Mutational study of a minibinder against an Rrf2 family regulator

The target was an Rrf2 family transcriptional regulator from Synechococcales, possibly a single domain of the full protein. Its binding site comprised short strands, the neighbouring loops and the ends of two helices.

Target sequence: MFSSTFRYAVISLLEIAGAKEGVNTAAIAERHNIPGTYLASVLSDLRRLGLILSQKGRRGGYLLAKPPEEINLLALQQGLAGSSEPLAGTGQAVTGAEIWLQTVEDRWRQELGTTTLGDVQRFVAQAVSRSAGPVR

Starting 71-residue minibinder: SLFSSEFAHEQAVLLARADISDEELRRLVERIWKARSERDAAAAERVYREVREKLDPEDRRELERAYREAQ

Backbone model:
Amino acid sequence: MFSSTFRYAVISLLEIAGAKEGVNTAAIAERHNIPGTYLASVLSDLRRLGLILSQKGRRGGYLLAKPPEEINLLALQQGLAGSSEPLAGTGQAVTGAEIWLQTVEDRWRQELGTTTLGDVQRFVAQAVSRSAGPVR
Amino acid sequence: SLFSSEFAHEQAVLLARADISDEELRRLVERIWKARSERDAAAAERVYREVREKLDPEDRRELERAYREAQ
């Protein structure tokens, strides 16, 4: 499933992508009730991955370094997890239960691998429109 | 290549350090993306020249090196 780091990364990227004039850390943290130091760590990771640029001083805020259509969510998740690698296969016997679990993980990995930040933006925009859409 | 993600990223990183407004930074970064997406060499050259003019001398030399290597 999604880590807190991944969830906050997606939220932050959406805020940054949607902001006409940029958005600063304090605004993101307040809107989403995120501890400031944790959000700073997430944003630092996004900069390391080349996904956002900081403008002069923290007052200037952030902007995307790549078009939303070029930000793949599987690549994002893997990049955020890269410093904390899962325990690799150790040559242990593979059970039927573990085969099924691996199959489920492969399916959601495939779904994430076909999803961009642009797709998420469109989903959010559509969800907002449905809540405010015309009477039918 | 002038359309590589590495060159686009280098331009954006150097530009973010320049003394320009947030609006101008966003505009220039979007122009870099557009020229790359359309593989428009003339647009890529024009935006490169504009980016170069915004940088201090040290960053300008770094950009010019990256440009030469992207050729």
């Amino acid at each position: 499933m999604f880590s807190s780091t991944f969830r906050y990364a997606v939220i932050s990227l959406l805020e940054i992508a949607g902001a006409k004039e940029g958005v600063n850390t304090a605004a993101i943290a307040e809107r989403h009730n995120i501890p400031g130091t944790y959000l700073a760590s997430v944003l630092s990771d996004l900069r390391r991955l080349g996904l956002i640029l900081s403008q002069k001083g923290r007052r200037g805020g952030y902007l995307l370094a790549k078009p939303p259509e070029e930000i793949n969510l599987l690549a994002l998740q893997q990049g955020l997890a890269g410093s904390s690698e899962p325990l690799a296969g150790t040559g242990q016997a593979v059970t039927g239960a573990e085969i099924w679990l691996q199959t489920v993980e492969d399916r959601w990995r495939q779904e994430l691998g076909t999803t961009t930040l642009g797709d998420v933006q469109r989903f959010v925009a559509q969800a907002v429109s449905r809540s405010a859409g015309p009477v039918r | 290549s002038l359309f590589s993600s590495e060159f686009a990223h280098e331009q954006a990183v150097l530009l973010a350090r320049a003394d320009i407004s947030d609006e101008e930074l966003r505009r220039l970064v979007e122009r870099i993306w557009k020229a790359r997406s359309e593989r428009d060499a003339a647009a890529a050259e024009r935006v490169y020249r504009e980016v170069r003019e915004k940088l201090d001398p040290e960053d300008r030399r770094e950009l010019e090196r990256a440009y030469r290597e992207a050729q």

All structures and outcomes were computed; no binder was made or assayed. In each trial, a script introduced one or more mutations into the incumbent, the best design so far, and the variant was compared with it.

Trial 1. H9N replaced a histidine in the binder's first helix that lay against target G50. Predicted binding was weaker, and the starting design was kept. The variant could not be placed reliably on the target, perhaps because the smaller amide offered less packing surface than the ring.

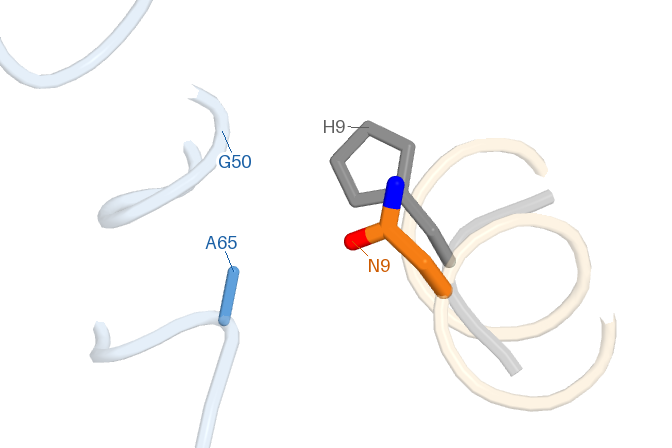
H9N near target G50 and A65, with the old side chain in gray, the new one in orange and target residues in blue. Only one of the repeated predictions is pictured each time, with dashes for its possible hydrogen bonds; the text follows the consensus of the predictions, so the two can differ.

Trial 2. R26Y, in the second helix, exchanged an arginine that rested on target K20 and hydrogen-bonded to the backbone of target A19 and K20. The mutation weakened predicted binding and was dropped. No dependable binding mode emerged. Tyrosine may have given up the arginine's hydrogen bonds without finding a compensating fit for its ring and hydroxyl.

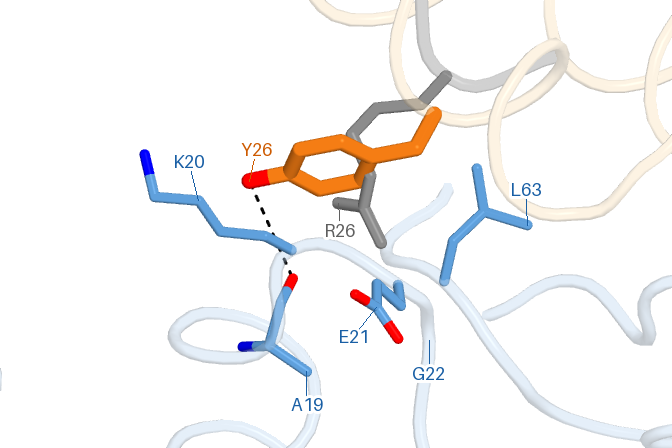
R26Y with target residues A19 to G22 and L63.

Trial 3. A16N in the first helix was combined with D22S, L25M and R36H in the second. Binder A16, D22 and L25 had touched target L53, Q55 and L63, respectively, and R36 had formed a salt bridge with target E70. Predicted binding was much stronger, and this variant became the incumbent.

The binder shifted on the target. N16 stayed against target L53 and added a hydrogen bond to the S54 backbone. S22 hydrogen-bonded to target Q55 and the E21 backbone while contacting E21 and L63. M25 still met target L63, whereas H36 only grazed target E70. Binder W33 gained target E70 but lost L64, and binder V29 left target L63. The new hydrogen bonds plausibly outweighed the lost salt bridge, although this trial could not apportion credit.

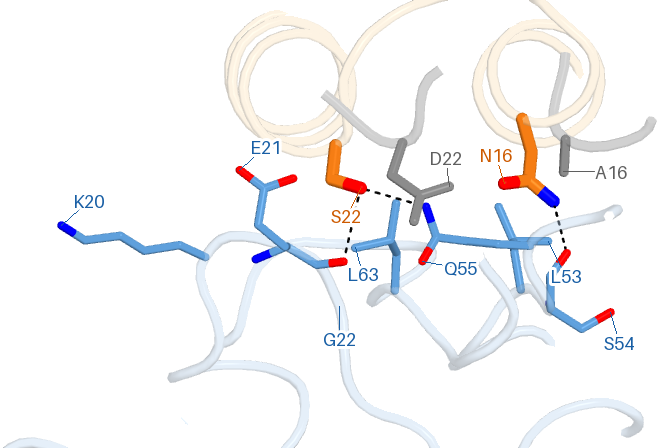
D22S and A16N with target residues including E21, L53, S54, Q55 and L63.

Trial 4. N16L put a hydrophobic side chain in place of the asparagine that touched target L53 and bonded to the S54 backbone. The result was much weaker predicted binding, so N16 stayed. The variant had no well-defined placement. Leucine is close to asparagine in size but its side chain cannot hydrogen-bond, which suggested that the polar link to the target strand mattered.

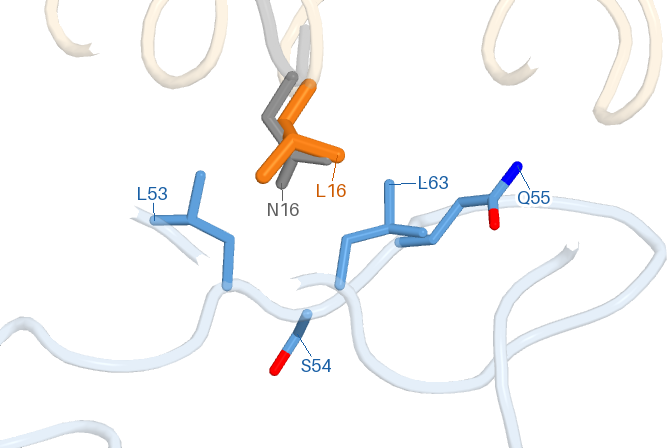
N16L beside target L53, S54, Q55 and L63.

Trial 5. V29L and W33M altered the second helix. V29 had lightly brushed target L64 to P67, while W33 had lain against target K66, P67 and E70 and hydrogen-bonded to the A65 backbone. Predicted binding became much weaker, and both were discarded. No credible complex was obtained. Methionine lacks the broad face and NH donor of the indole ring, a likely cost, but crowding by leucine could also have contributed.

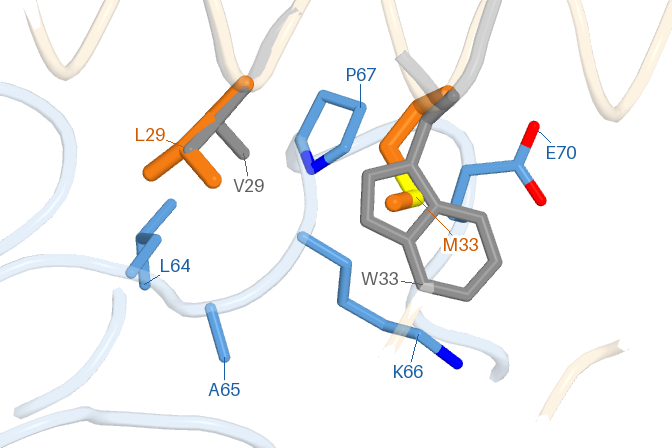
W33M and V29L with target L64 to P67 and E70.

Trial 6. A12F, I20L, E23Q and H36N spanned the first two helices and their connecting loop. Contacts had been marginal: A12 with target L53 and A65, E23 with target K20, and H36 with target E70. Binder I20, in the loop, had no consistent partner. The set was rejected because predicted binding was much weaker. The variant's position was unresolved. A bulky phenylalanine may not have fitted where alanine sat, but its effect was not isolated.

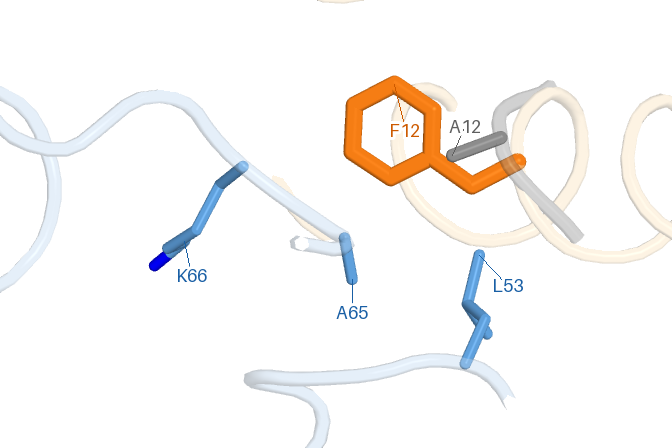
A12F near target L53, A65 and K66.

Trial 7. R17K changed a first-helix residue with no lasting target contact, and S37A changed a second-helix serine that just reached target E70. Together they gave weaker predicted binding, and the incumbent stood. Neither new residue engaged the target steadily, and binder S22 lost its packing against target L63. These small differences did not clearly explain the result.

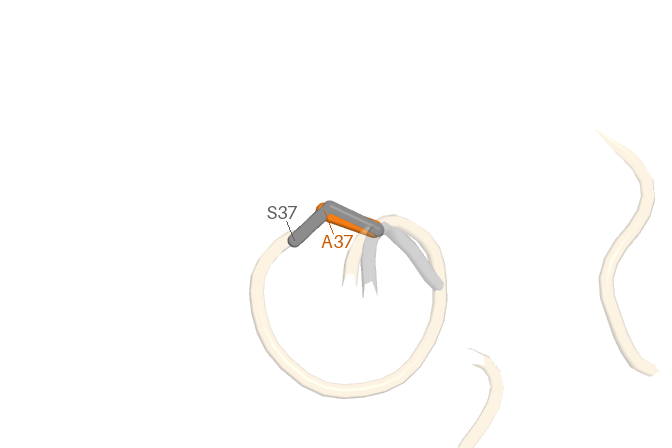
S37A, with no target residue close enough to be drawn.

Trial 8. H36Q replaced the second-helix histidine that skimmed target E70. Predicted binding was much weaker, and histidine was retained. The variant could not be positioned with confidence. So faint a contact did not account for the loss, though the ring may have offered a shape that a flexible amide could not.

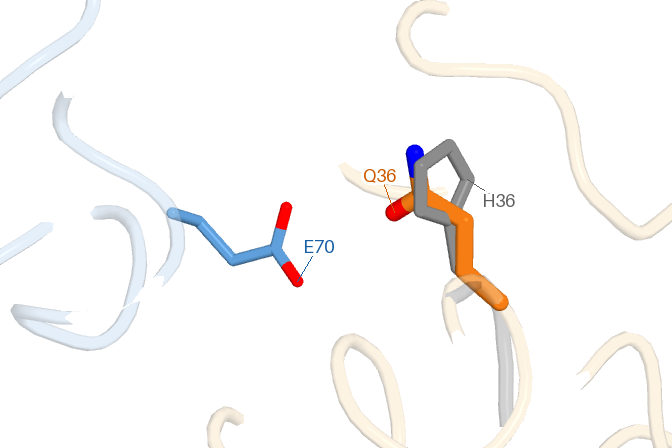
H36Q beside target E70.

Trial 9. A12T enlarged the first-helix alanine that lay just within reach of target L53 and A65. This made predicted binding weaker and was not kept. T12 packed against target A65, but binder H9 lost target G50 and binder S22 lost target L63. The branched side chain may have nudged the binder away from other contacts, consistent with limited room at this position.

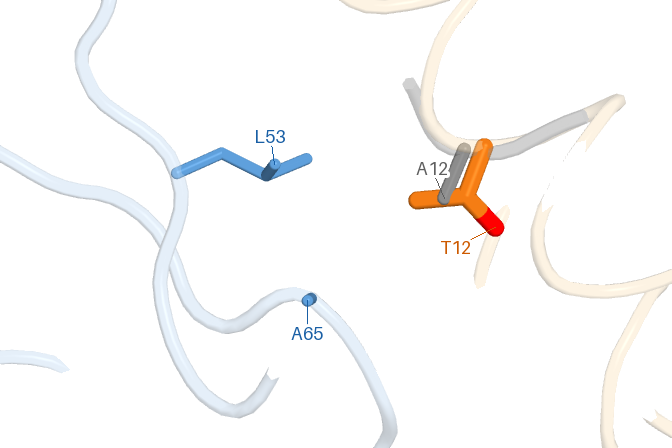
A12T with target L53 and A65.

Trial 10. R26E reversed the charge of the arginine that still hydrogen-bonded to the backbone of target A19. Much weaker predicted binding followed, leaving the incumbent unchanged. No reliable arrangement was found. Glutamate cannot donate a hydrogen bond to a backbone carbonyl, and it may also have been repelled by target E21.

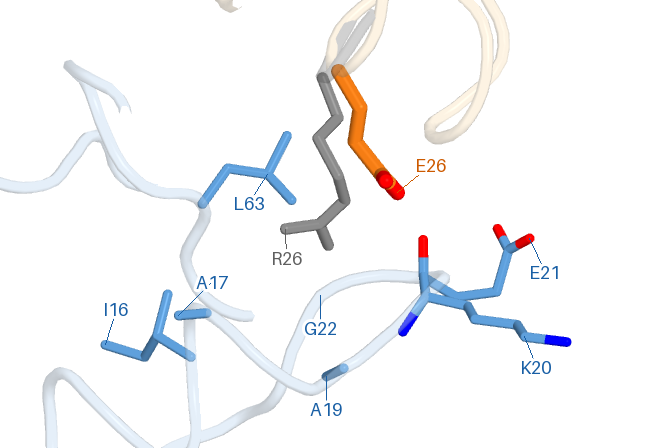
R26E with target residues including A19, K20, E21 and L63.

Trial 11. S22D restored the original aspartate where serine bonded to target Q55 and the E21 backbone and touched L63. The reversion left predicted binding much weaker, so serine remained. The variant lacked a convincing binding mode. A carboxylate near target E21, without serine's donor hydroxyl, was probably unfavorable, suggesting that D22S had contributed to the gain in trial 3.

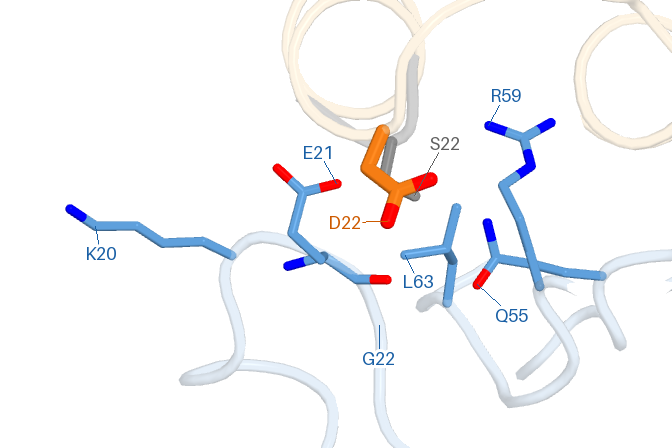
S22D with target residues including E21, Q55, R59 and L63.

Trial 12. R26F substituted a nonpolar ring for the arginine bonded to the target A19 backbone. Predicted binding was stronger, and the mutation was carried forward. F26 nestled against target K20, E21, G22, Q55 and L63, and the binder moved again. Binder S5 and A8 reached target E70 and P67, respectively, and binder H9 traded target G50 for a hydrogen bond to the A65 backbone. Binder N16 lost its packing with target L53, as did S22 with target L63.

The flat ring probably suited the surface between the target's loop and strand. Tyrosine's different result in trial 2 could have reflected its hydroxyl or the earlier sequence background.

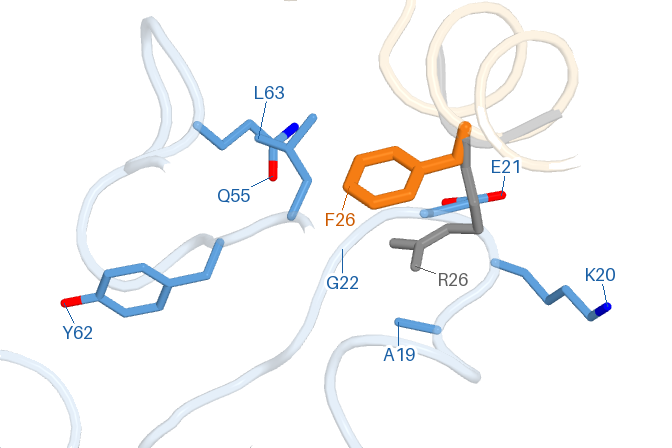
R26F with target A19 to G22, Q55, Y62 and L63.

Trial 13. S22Y placed a large aromatic residue where serine now hydrogen-bonded only to target Q55. Predicted binding proved much weaker, and the variant was set aside. Its placement was uncertain. Tyrosine carries its hydroxyl much farther from the backbone, so this result and that for aspartate pointed to a preference for a small, neutral, polar residue.

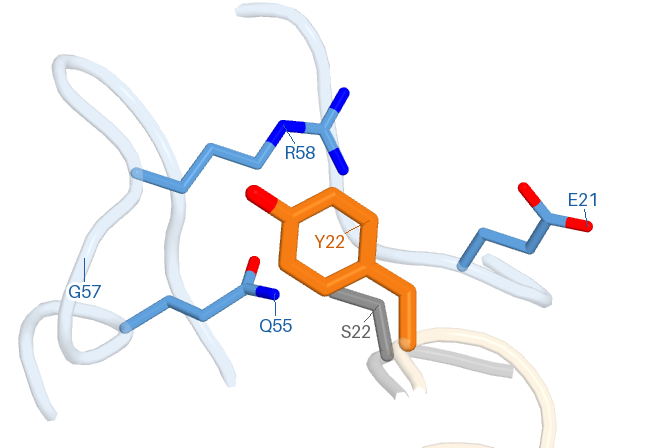
S22Y near target E21, Q55, G57 and R58.

Trial 14. F26M swapped the ring lying against target K20 to G22, Q55 and L63 for a flexible hydrophobic chain. With methionine, predicted binding was much weaker, and F26 was kept. M26 reached only target E21 and L63. The binder shifted, losing the contacts that its S5, A8 and H9 had gained in trial 12, while N16 regained target L53 and W33 regained target E70 and the A65 backbone. Hydrophobicity alone seemed insufficient; the ring's shape probably supported the orientation of the whole binder.

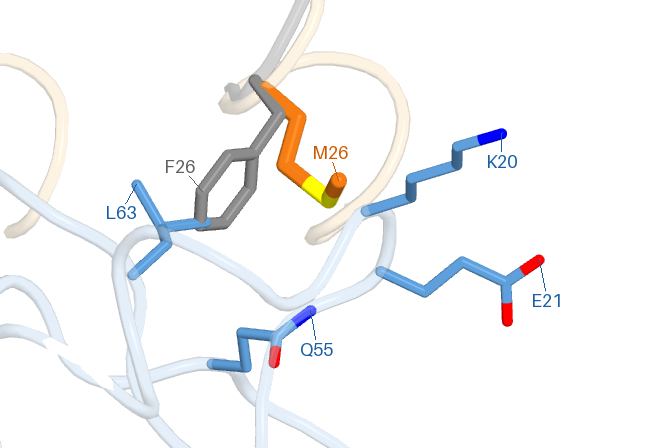
F26M with target K20, E21, Q55 and L63.

Trial 15. H9N, F26R, W33Y and H36L were introduced together. H9 had bonded to the target A65 backbone, and F26 had bridged the target's K20 loop and L63. W33 had covered target L64 and K66 to P68, while H36 had touched target P67 and hydrogen-bonded to E70. The combination produced much weaker predicted binding and was abandoned. No trustworthy complex resulted. Packing and hydrogen bonds were probably disrupted at several points, and no single mutation could be blamed.

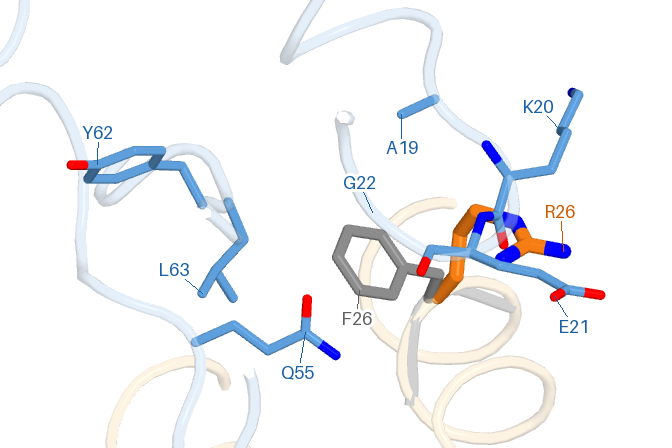
F26R with target A19 to G22, Q55, Y62 and L63.

Trial 16. E30D shortened a second-helix glutamate that formed a salt bridge with target K20. Predicted binding grew stronger, and D30 entered the incumbent. The aspartate lost the salt bridge and made only glancing contact with target A17 and A19. The contacts did not explain the gain, although exposed salt bridges often contribute little.

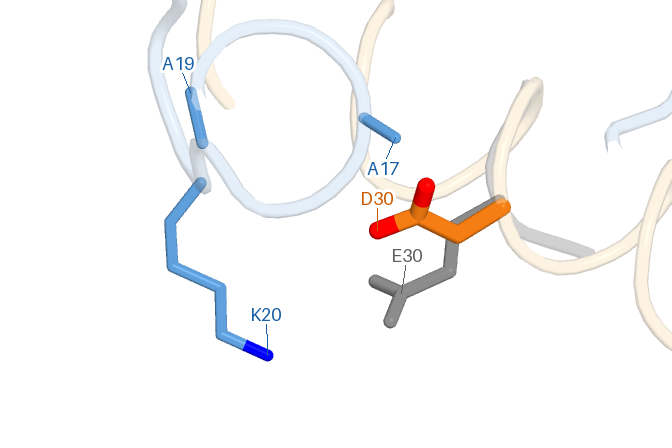
E30D near target A17, A19 and K20.

Trial 17. S22D and F26Q replaced the serine bonded to target Q55 and the ring that met target K20 to G22, Q55 and L63. Predicted binding was much weaker, and neither was adopted. The variant found no clear seat on the target. Either mutation could have been responsible, since S22D and loss of the ring had each been unfavorable alone.

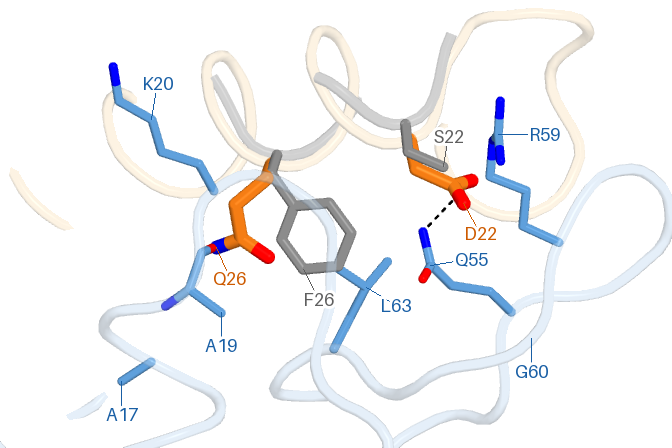
F26Q and S22D with target residues including K20, Q55, R59 and L63.

Trial 18. E23K and S37A both lay in the second helix. E23 had pressed against the similarly charged target E21, and S37 had touched and hydrogen-bonded to target E69. The pair gave stronger predicted binding and was accepted. K23 kept contact with target E21, and A37 stayed against target E69 without the hydrogen bond. Binder S5 additionally reached target P67, and binder H36 reached target E69. Relief of charge repulsion was a plausible cause, but neither mutation was tried alone.

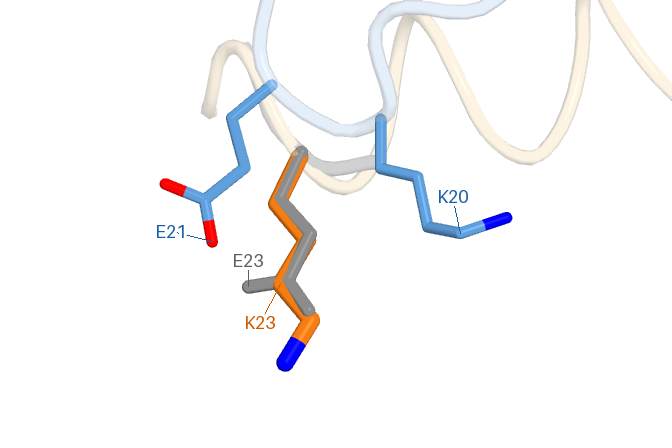
E23K beside target K20 and E21.

The best design overall came from trial 18 and carried A16N, D22S, E23K, L25M, R26F, E30D, R36H and S37A. Its predicted binding was much stronger than that of the starting design, and its interface was modelled with confidence.

Final sequence: SLFSSEFAHEQAVLLNRADISSKEMFRLVDRIWKAHAERDAAAAERVYREVREKLDPEDRRELERAYREAQ

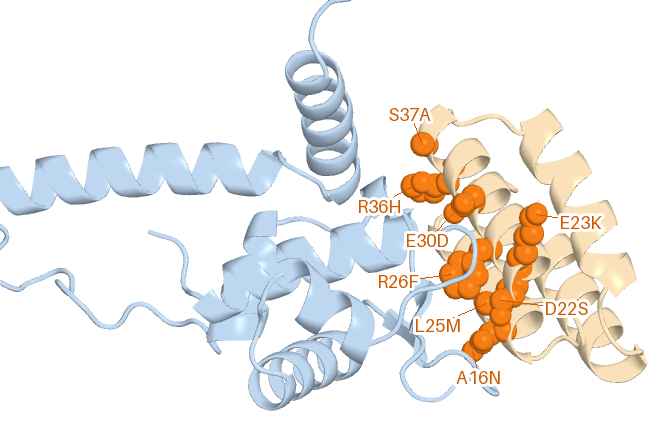
The final complex, with the target in pale blue, the binder in pale orange and side chains that differ from the start as orange spheres.

For this target, the predictions favored aromatic packing flanked by short, neutral hydrogen-bonding residues. The clearest preferences were for phenylalanine at binder position 26, between the target's K20 to G22 loop and L63; asparagine at 16, bonded to the backbone of target S54 and K56; and serine at 22, bonded to target Q55. Histidine was favored at binder positions 9 and 36, which finally bonded to the target A65 backbone and E70, respectively. Binder W33 covered the surface around target P67, and M25 lay against target Q55 and L63, though neither was varied alone. Aspartate was preferred to glutamate at binder position 30 for unclear reasons, and K23 and A37 were favored as a pair.

The predictions argued against acidic residues near target E21, at binder positions 22 and 26 and possibly 23. They also disfavored added bulk at 12 or 22, leucine at 16, amides at 9 or 36, and a flexible chain in place of the phenyl ring at 26.